# Substitutions in a nanobody against a FeoA-like protein

Our target was a bacterial ferrous iron transporter FeoA-like domain-containing protein.

Target sequence: MTNLSEIPVGIHARVVEIGGERSFRRRLMEMGLLPGTIIRVIRHARVGGLVQLEVRGCHLSLRHSEARALTLQPA

Starting nanobody, numbered sequentially rather than by an antibody scheme: QVQLQESGGGLVQPGGSLRLSCAASGFTLSDKNMYWVRQAPEKGLEWVSTISAGGDTTYYKESVKGRFTVSRDNAKNTLYLQMNSLKPEDAAQYYCATNSYDDEGLLDLYRGQGTQVTVSS

Every structure and binding outcome here was predicted by computer, and none was measured.

## 1. N33T+Y35F

We began in the binder's CDR1, where N33 grazed target E6, while Y35 hydrogen-bonded to the E6 backbone and rested on target P8. With N33T+Y35F, predicted affinity increased over the start, and this design became the parent, the one to build on and compare against.

T33 now hydrogen-bonded to E6, and F35 lay against E6 and P8. Threonine may have made up for the lost tyrosine hydroxyl, but neither substitution was tested alone.

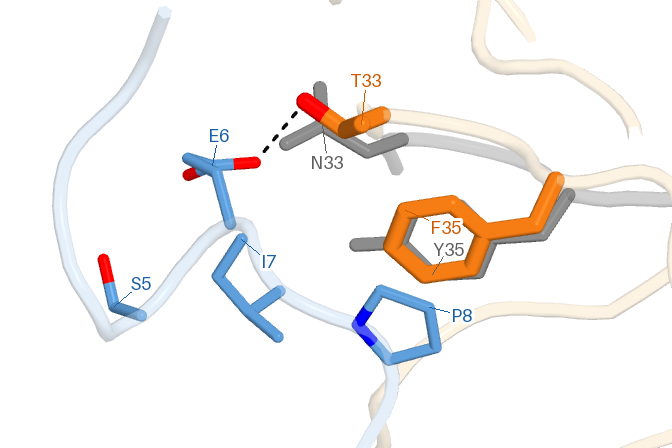
N33T+Y35F near target S5 through P8, with old side chains gray, new ones orange and target residues blue. Dashes in these pictures mark polar contacts in a single prediction; some don't hold up in repeat predictions, and the text doesn't count them.

## 2. F35R+Y101H+L107F

Binder F35 touched target E6 and P8. In CDR3, Y101 leaned on target R46, and L107 met target V9 and H44, sharing a backbone hydrogen bond with the latter. The binder with F35R+Y101H+L107F was a far weaker predicted hit than the parent.

No reliable pose emerged. Placing a charge against proline may have been costly, though any of the three could have contributed.

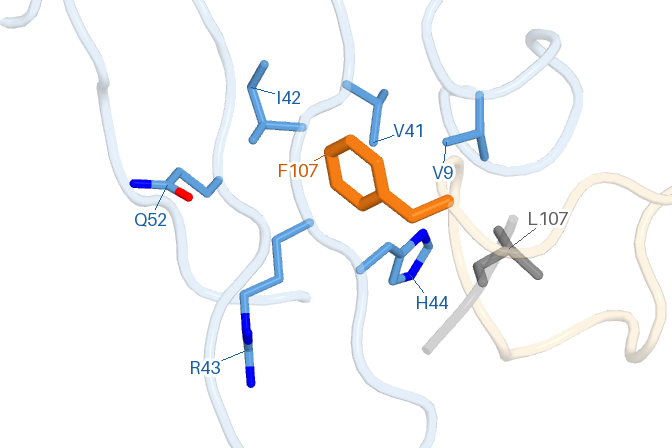
L107F laid onto the parent's pose, near target V9, R43 and H44.

## 3. N99F

Binder N99, in CDR3, hydrogen-bonded to the target backbone at S5, I7 and V9. With N99F in place, the target was predicted to be engaged far worse than by the parent.

The binder could not be placed with confidence. Phenylalanine's side chain cannot make those bonds, and it probably crowded the target loop too.

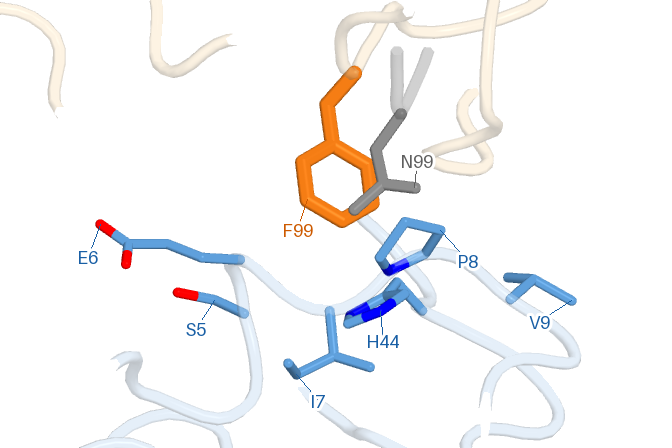
N99F beside target S5 through V9 and H44.

## 4. D108Q

Further along CDR3, D108 only brushed target V9. In silico, D108Q raised affinity for the target, and it was carried forward.

Q108 still only brushed V9, and binder W47 lost its contact with target I11. Removing a negative charge may have helped, but the contacts did not explain the gain.

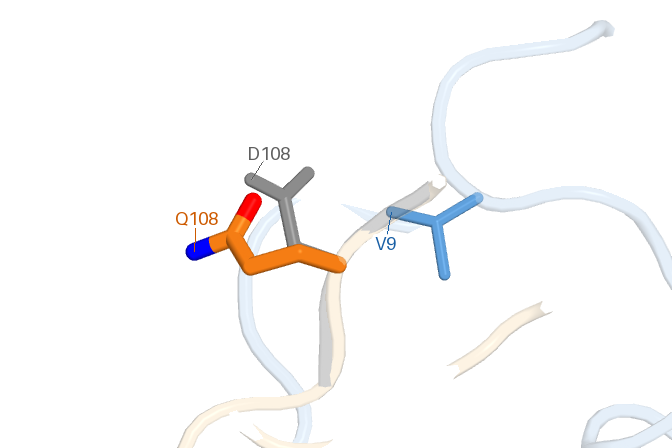
D108Q beside target V9.

## 5. L29F

Back in CDR1, L29 had no lasting contact with the target. For the L29F variant, predicted affinity roughly matched the parent's, and the parent stayed.

F29 also remained off the interface, which probably explained the tolerance. Binder V37 lost contact with target I11 at no evident cost.

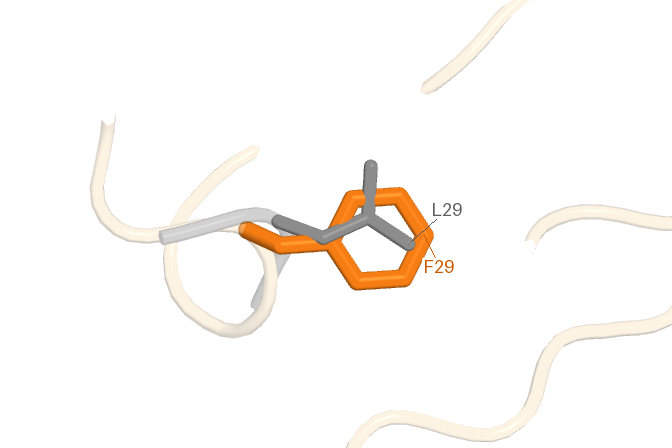
L29F, with no target residue close enough to draw.

## 6. Y59T+N99Y+L106Y

Binder Y59, in CDR2, grazed target M1. N99 held the target's backbone, and L106, in CDR3, sat against target R43 and A45. The binder with Y59T+N99Y+L106Y was a much weaker computed hit than the parent.

There was no trustworthy pose to inspect. Recall design 3, though: an aromatic ring at 99 could plausibly have accounted for this on its own.

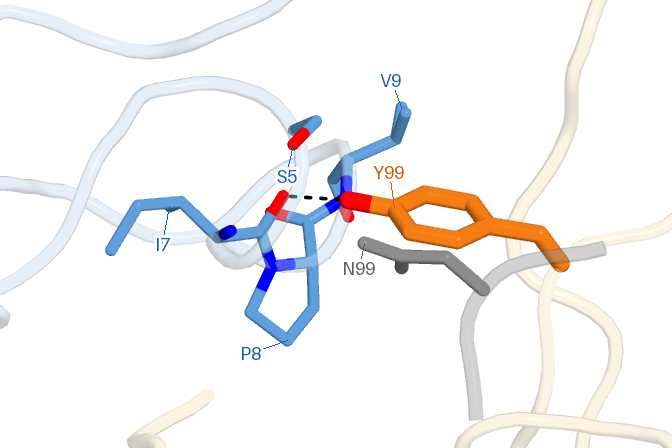
N99Y near target S5, I7, P8 and V9.

## 7. L106W

Next, binder L106 was changed alone, at its contact with target R43 and A45. With L106W in place, modelled engagement of the target was worse than the parent's.

Tryptophan kept both neighbors and added target H44, while binder V37 lost target I11. So touching more residues locally did not help, perhaps because the large ring shifted the binder's seating.

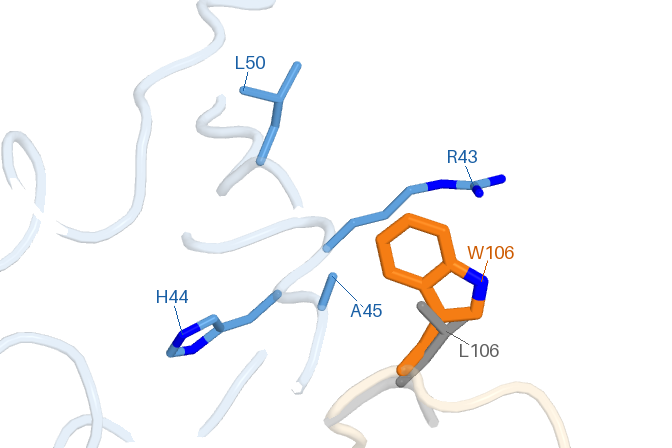
L106W near target R43, H44, A45 and L50.

## 8. F35Y+Y101D+L109Q

Binder F35 lay on target E6 and P8, Y101 on target R46, and CDR3's L109 on target P8 and V9. In silico, F35Y+Y101D+L109Q lowered affinity sharply.

No dependable pose was found. Tyrosine at 35 had been accommodated in the starting design, so suspicion fell more on the other two substitutions, which traded aromatic or aliphatic packing surfaces for polar groups.

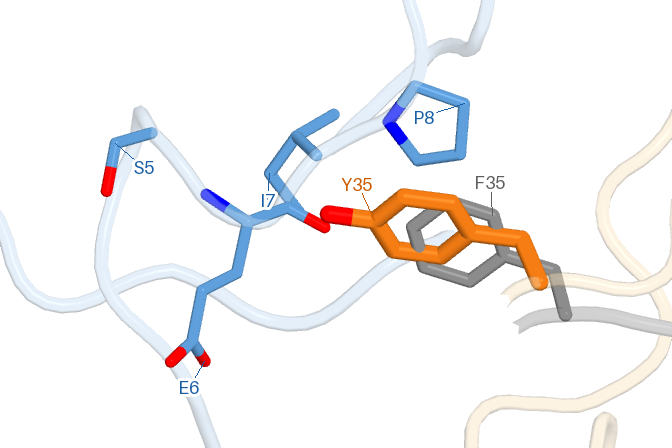
F35Y beside target S5 through P8.

## 9. F35M+G105S+L106Q

In CDR3, G105 shared a backbone hydrogen bond with target R46, and L106 touched target R43 and A45. Binder F35 covered target E6 and P8. For F35M+G105S+L106Q, predicted affinity fell far below the parent's.

S105 kept the backbone bond, but M35 retained only P8. Q106 lost R43, while touching A45 and bonding to its backbone. Elsewhere, binder K61 gained a bond to the target's A75 backbone, and L107 reached target S5. These additions apparently could not offset thinner packing or the loss of glycine's flexibility.

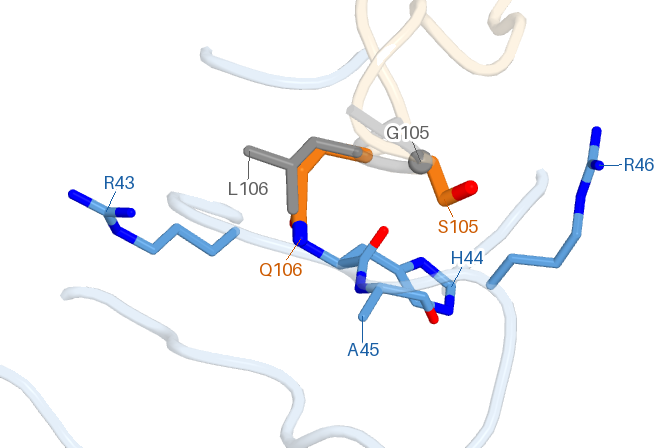
G105S+L106Q along target R43 through R46.

## 10. Y59F

We returned to binder Y59 and its faint contact with target M1. The binder with Y59F was a predicted hit comparable to the parent, and was not kept.

F59 touched M1 just as lightly, and binder L109 lost target V9. The hydroxyl seemed to contribute little.

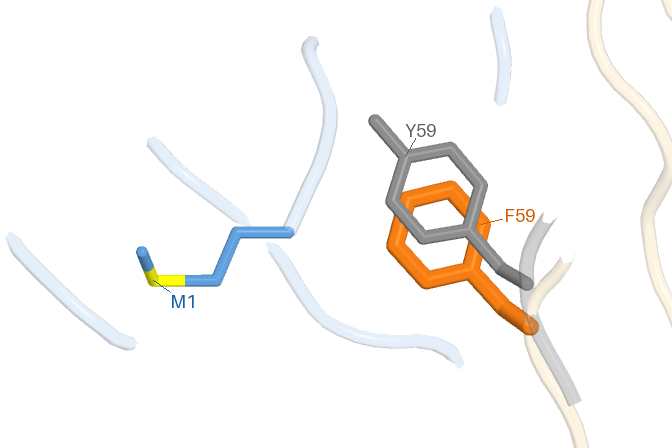
Y59F beside target M1.

## 11. Y59W

What about a larger ring where binder Y59 skimmed target M1? With Y59W in place, the target was predicted to be engaged about as well as by the parent, which again stayed.

W59 hardly reached M1, and binder L109 again lost target V9. Ring size appeared to matter little at this edge of the interface.

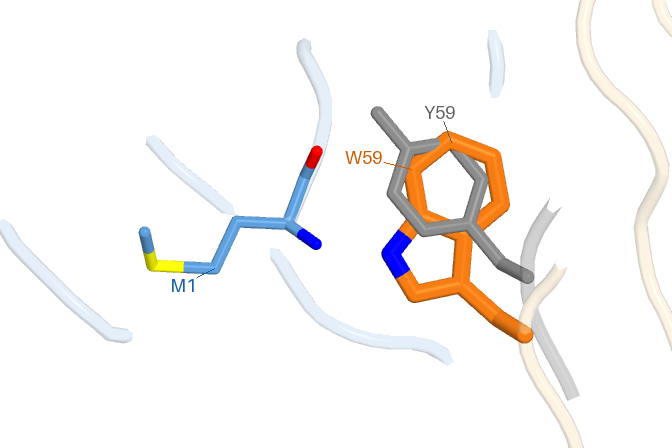
Y59W beside target M1.

## 12. L106T+L109F

Of these two binder leucines, L106 rested on target R43 and A45, and L109 on target P8 and V9. In silico, L106T+L109F lowered affinity relative to the parent.

F109 kept both partners, but T106 only skimmed target R43, H44 and A45, and binder V37 lost target I11. Threonine was possibly too short and polar to pack there, although a cost from F109 could not be excluded.

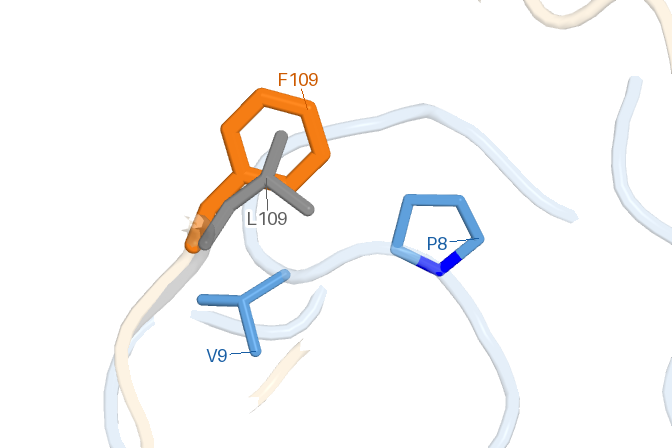
L109F beside target P8 and V9.

## 13. F35W+Y59R+L107W

Binder F35 contacted target E6 and P8, Y59 brushed target M1, and L107 bridged target V9 and H44. For F35W+Y59R+L107W, predicted affinity decreased greatly from the parent's.

The pose was too uncertain to read. Two tryptophans may have overfilled closely packed sites, but their effects could not be separated from the arginine's.

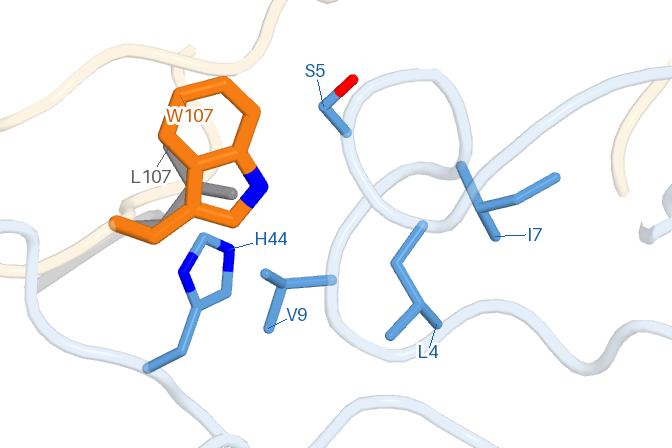
L107W near target S5, V9 and H44.

## 14. F35W+N99A

Both binder positions faced one target loop, F35 against E6 and P8, and N99 bonded to the backbone of S5, I7 and V9. The binder with F35W+N99A was a far weaker modelled hit than the parent.

Again, no convincing pose appeared. Like the aromatics tried at 99, alanine removed the amide, suggesting that its hydrogen bonds mattered. The bulk of W35 may also have hurt.

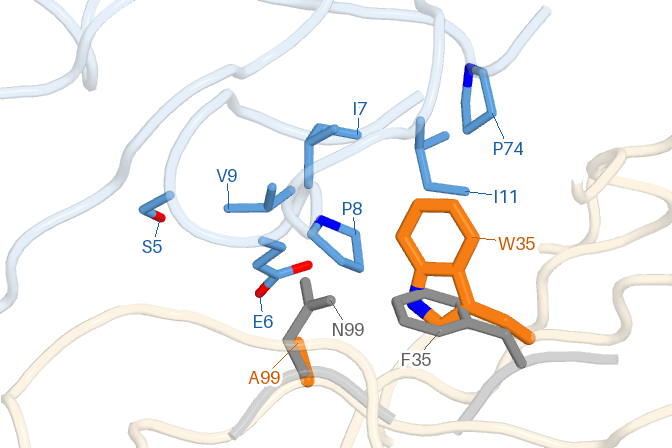
F35W+N99A near target S5 through V9, I11 and P74.

## 15. L29F+Y59M+L106I

Binder L29 lay off the interface, Y59 grazed target M1, and L106 met target R43 and A45. With L29F+Y59M+L106I in place, the target was predicted to be engaged better, and this became the parent.

M59 now rested on target P74, I106 kept R43 and A45, and F29 made no stable contact. Binder V37 lost target I11, and L109 lost target V9. Since L29F alone had been neutral, the flexible methionine or the shape of isoleucine seemed likelier contributors, though neither was isolated.

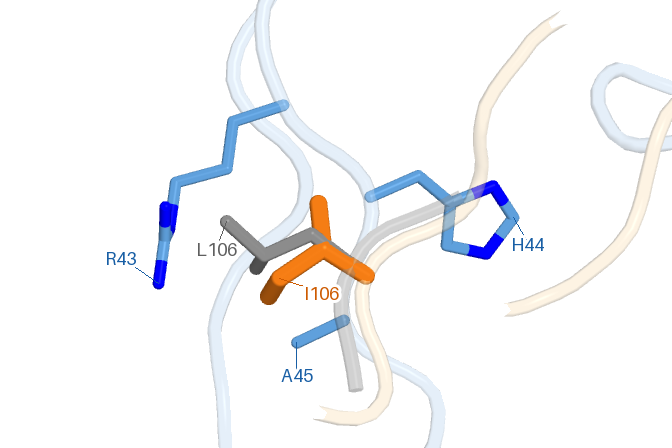
L106I beside target R43, H44 and A45.

## 16. I106L+L107I

Binder I106 touched target R43 and A45, while L107 contacted target S5, V9 and H44 and bonded to the H44 backbone. In silico, I106L+L107I lowered affinity by a large margin.

L106 touched only A45. I107 kept its bond and packing with H44 but lost S5 and V9, while binder L109 gained target I11. Because leucine at 106 had served in earlier parents, the likelier cause was I107, whose branching near the backbone may have shortened its reach.

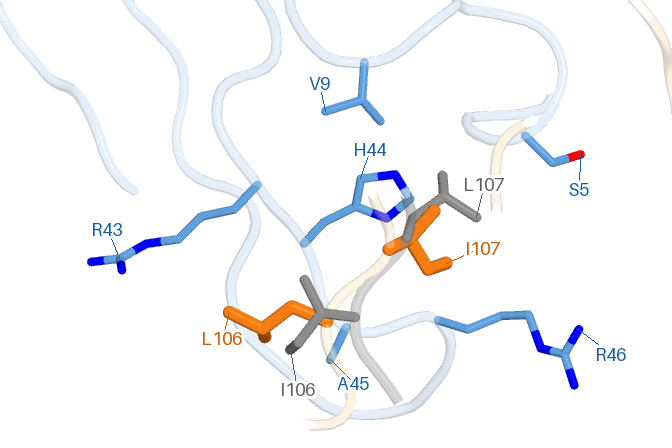
I106L+L107I near target S5, V9 and R43 through R46.

## What the predictions favored

The best design was number 15, predicted to bind far better than the start, with a moderately confident interface. It carried L29F+N33T+Y35F+Y59M+L106I+D108Q.

Final sequence: QVQLQESGGGLVQPGGSLRLSCAASGFTFSDKTMFWVRQAPEKGLEWVSTISAGGDTTMYKESVKGRFTVSRDNAKNTLYLQMNSLKPEDAAQYYCATNSYDDEGILQLYRGQGTQVTVSS

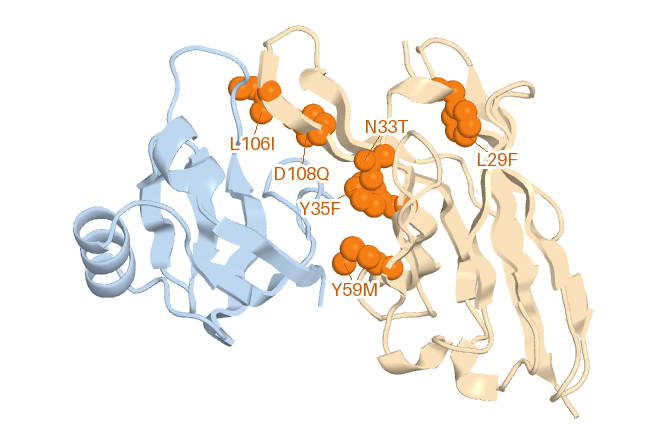
The final complex, with the target pale blue, the binder pale orange and side chains that differ from the start as orange spheres.

The predictions favored a binder that held two stretches of the target. Along target S5 to V9, that meant asparagine at binder 99 to bond to the backbone, the pairing of T33 and F35 at E6 and P8, and leucine at 109 against P8. Along target R43 to R46, it meant backbone bonds from binder G105 and L107, a medium aliphatic side chain at 106, and tyrosine at 101. Leucine at 107 bridged the two stretches.

Around the edges, binder L45 covered target I11, W47 and M59 met target P74, and glutamine was preferred to aspartate at binder 108. The clearest things to avoid were phenylalanine at 99 and tryptophan at 106. On the less direct evidence of combined substitutions, the predictions also disfavored other replacements of N99, polar residues at 106, and departures from F35, Y101, L107 or L109.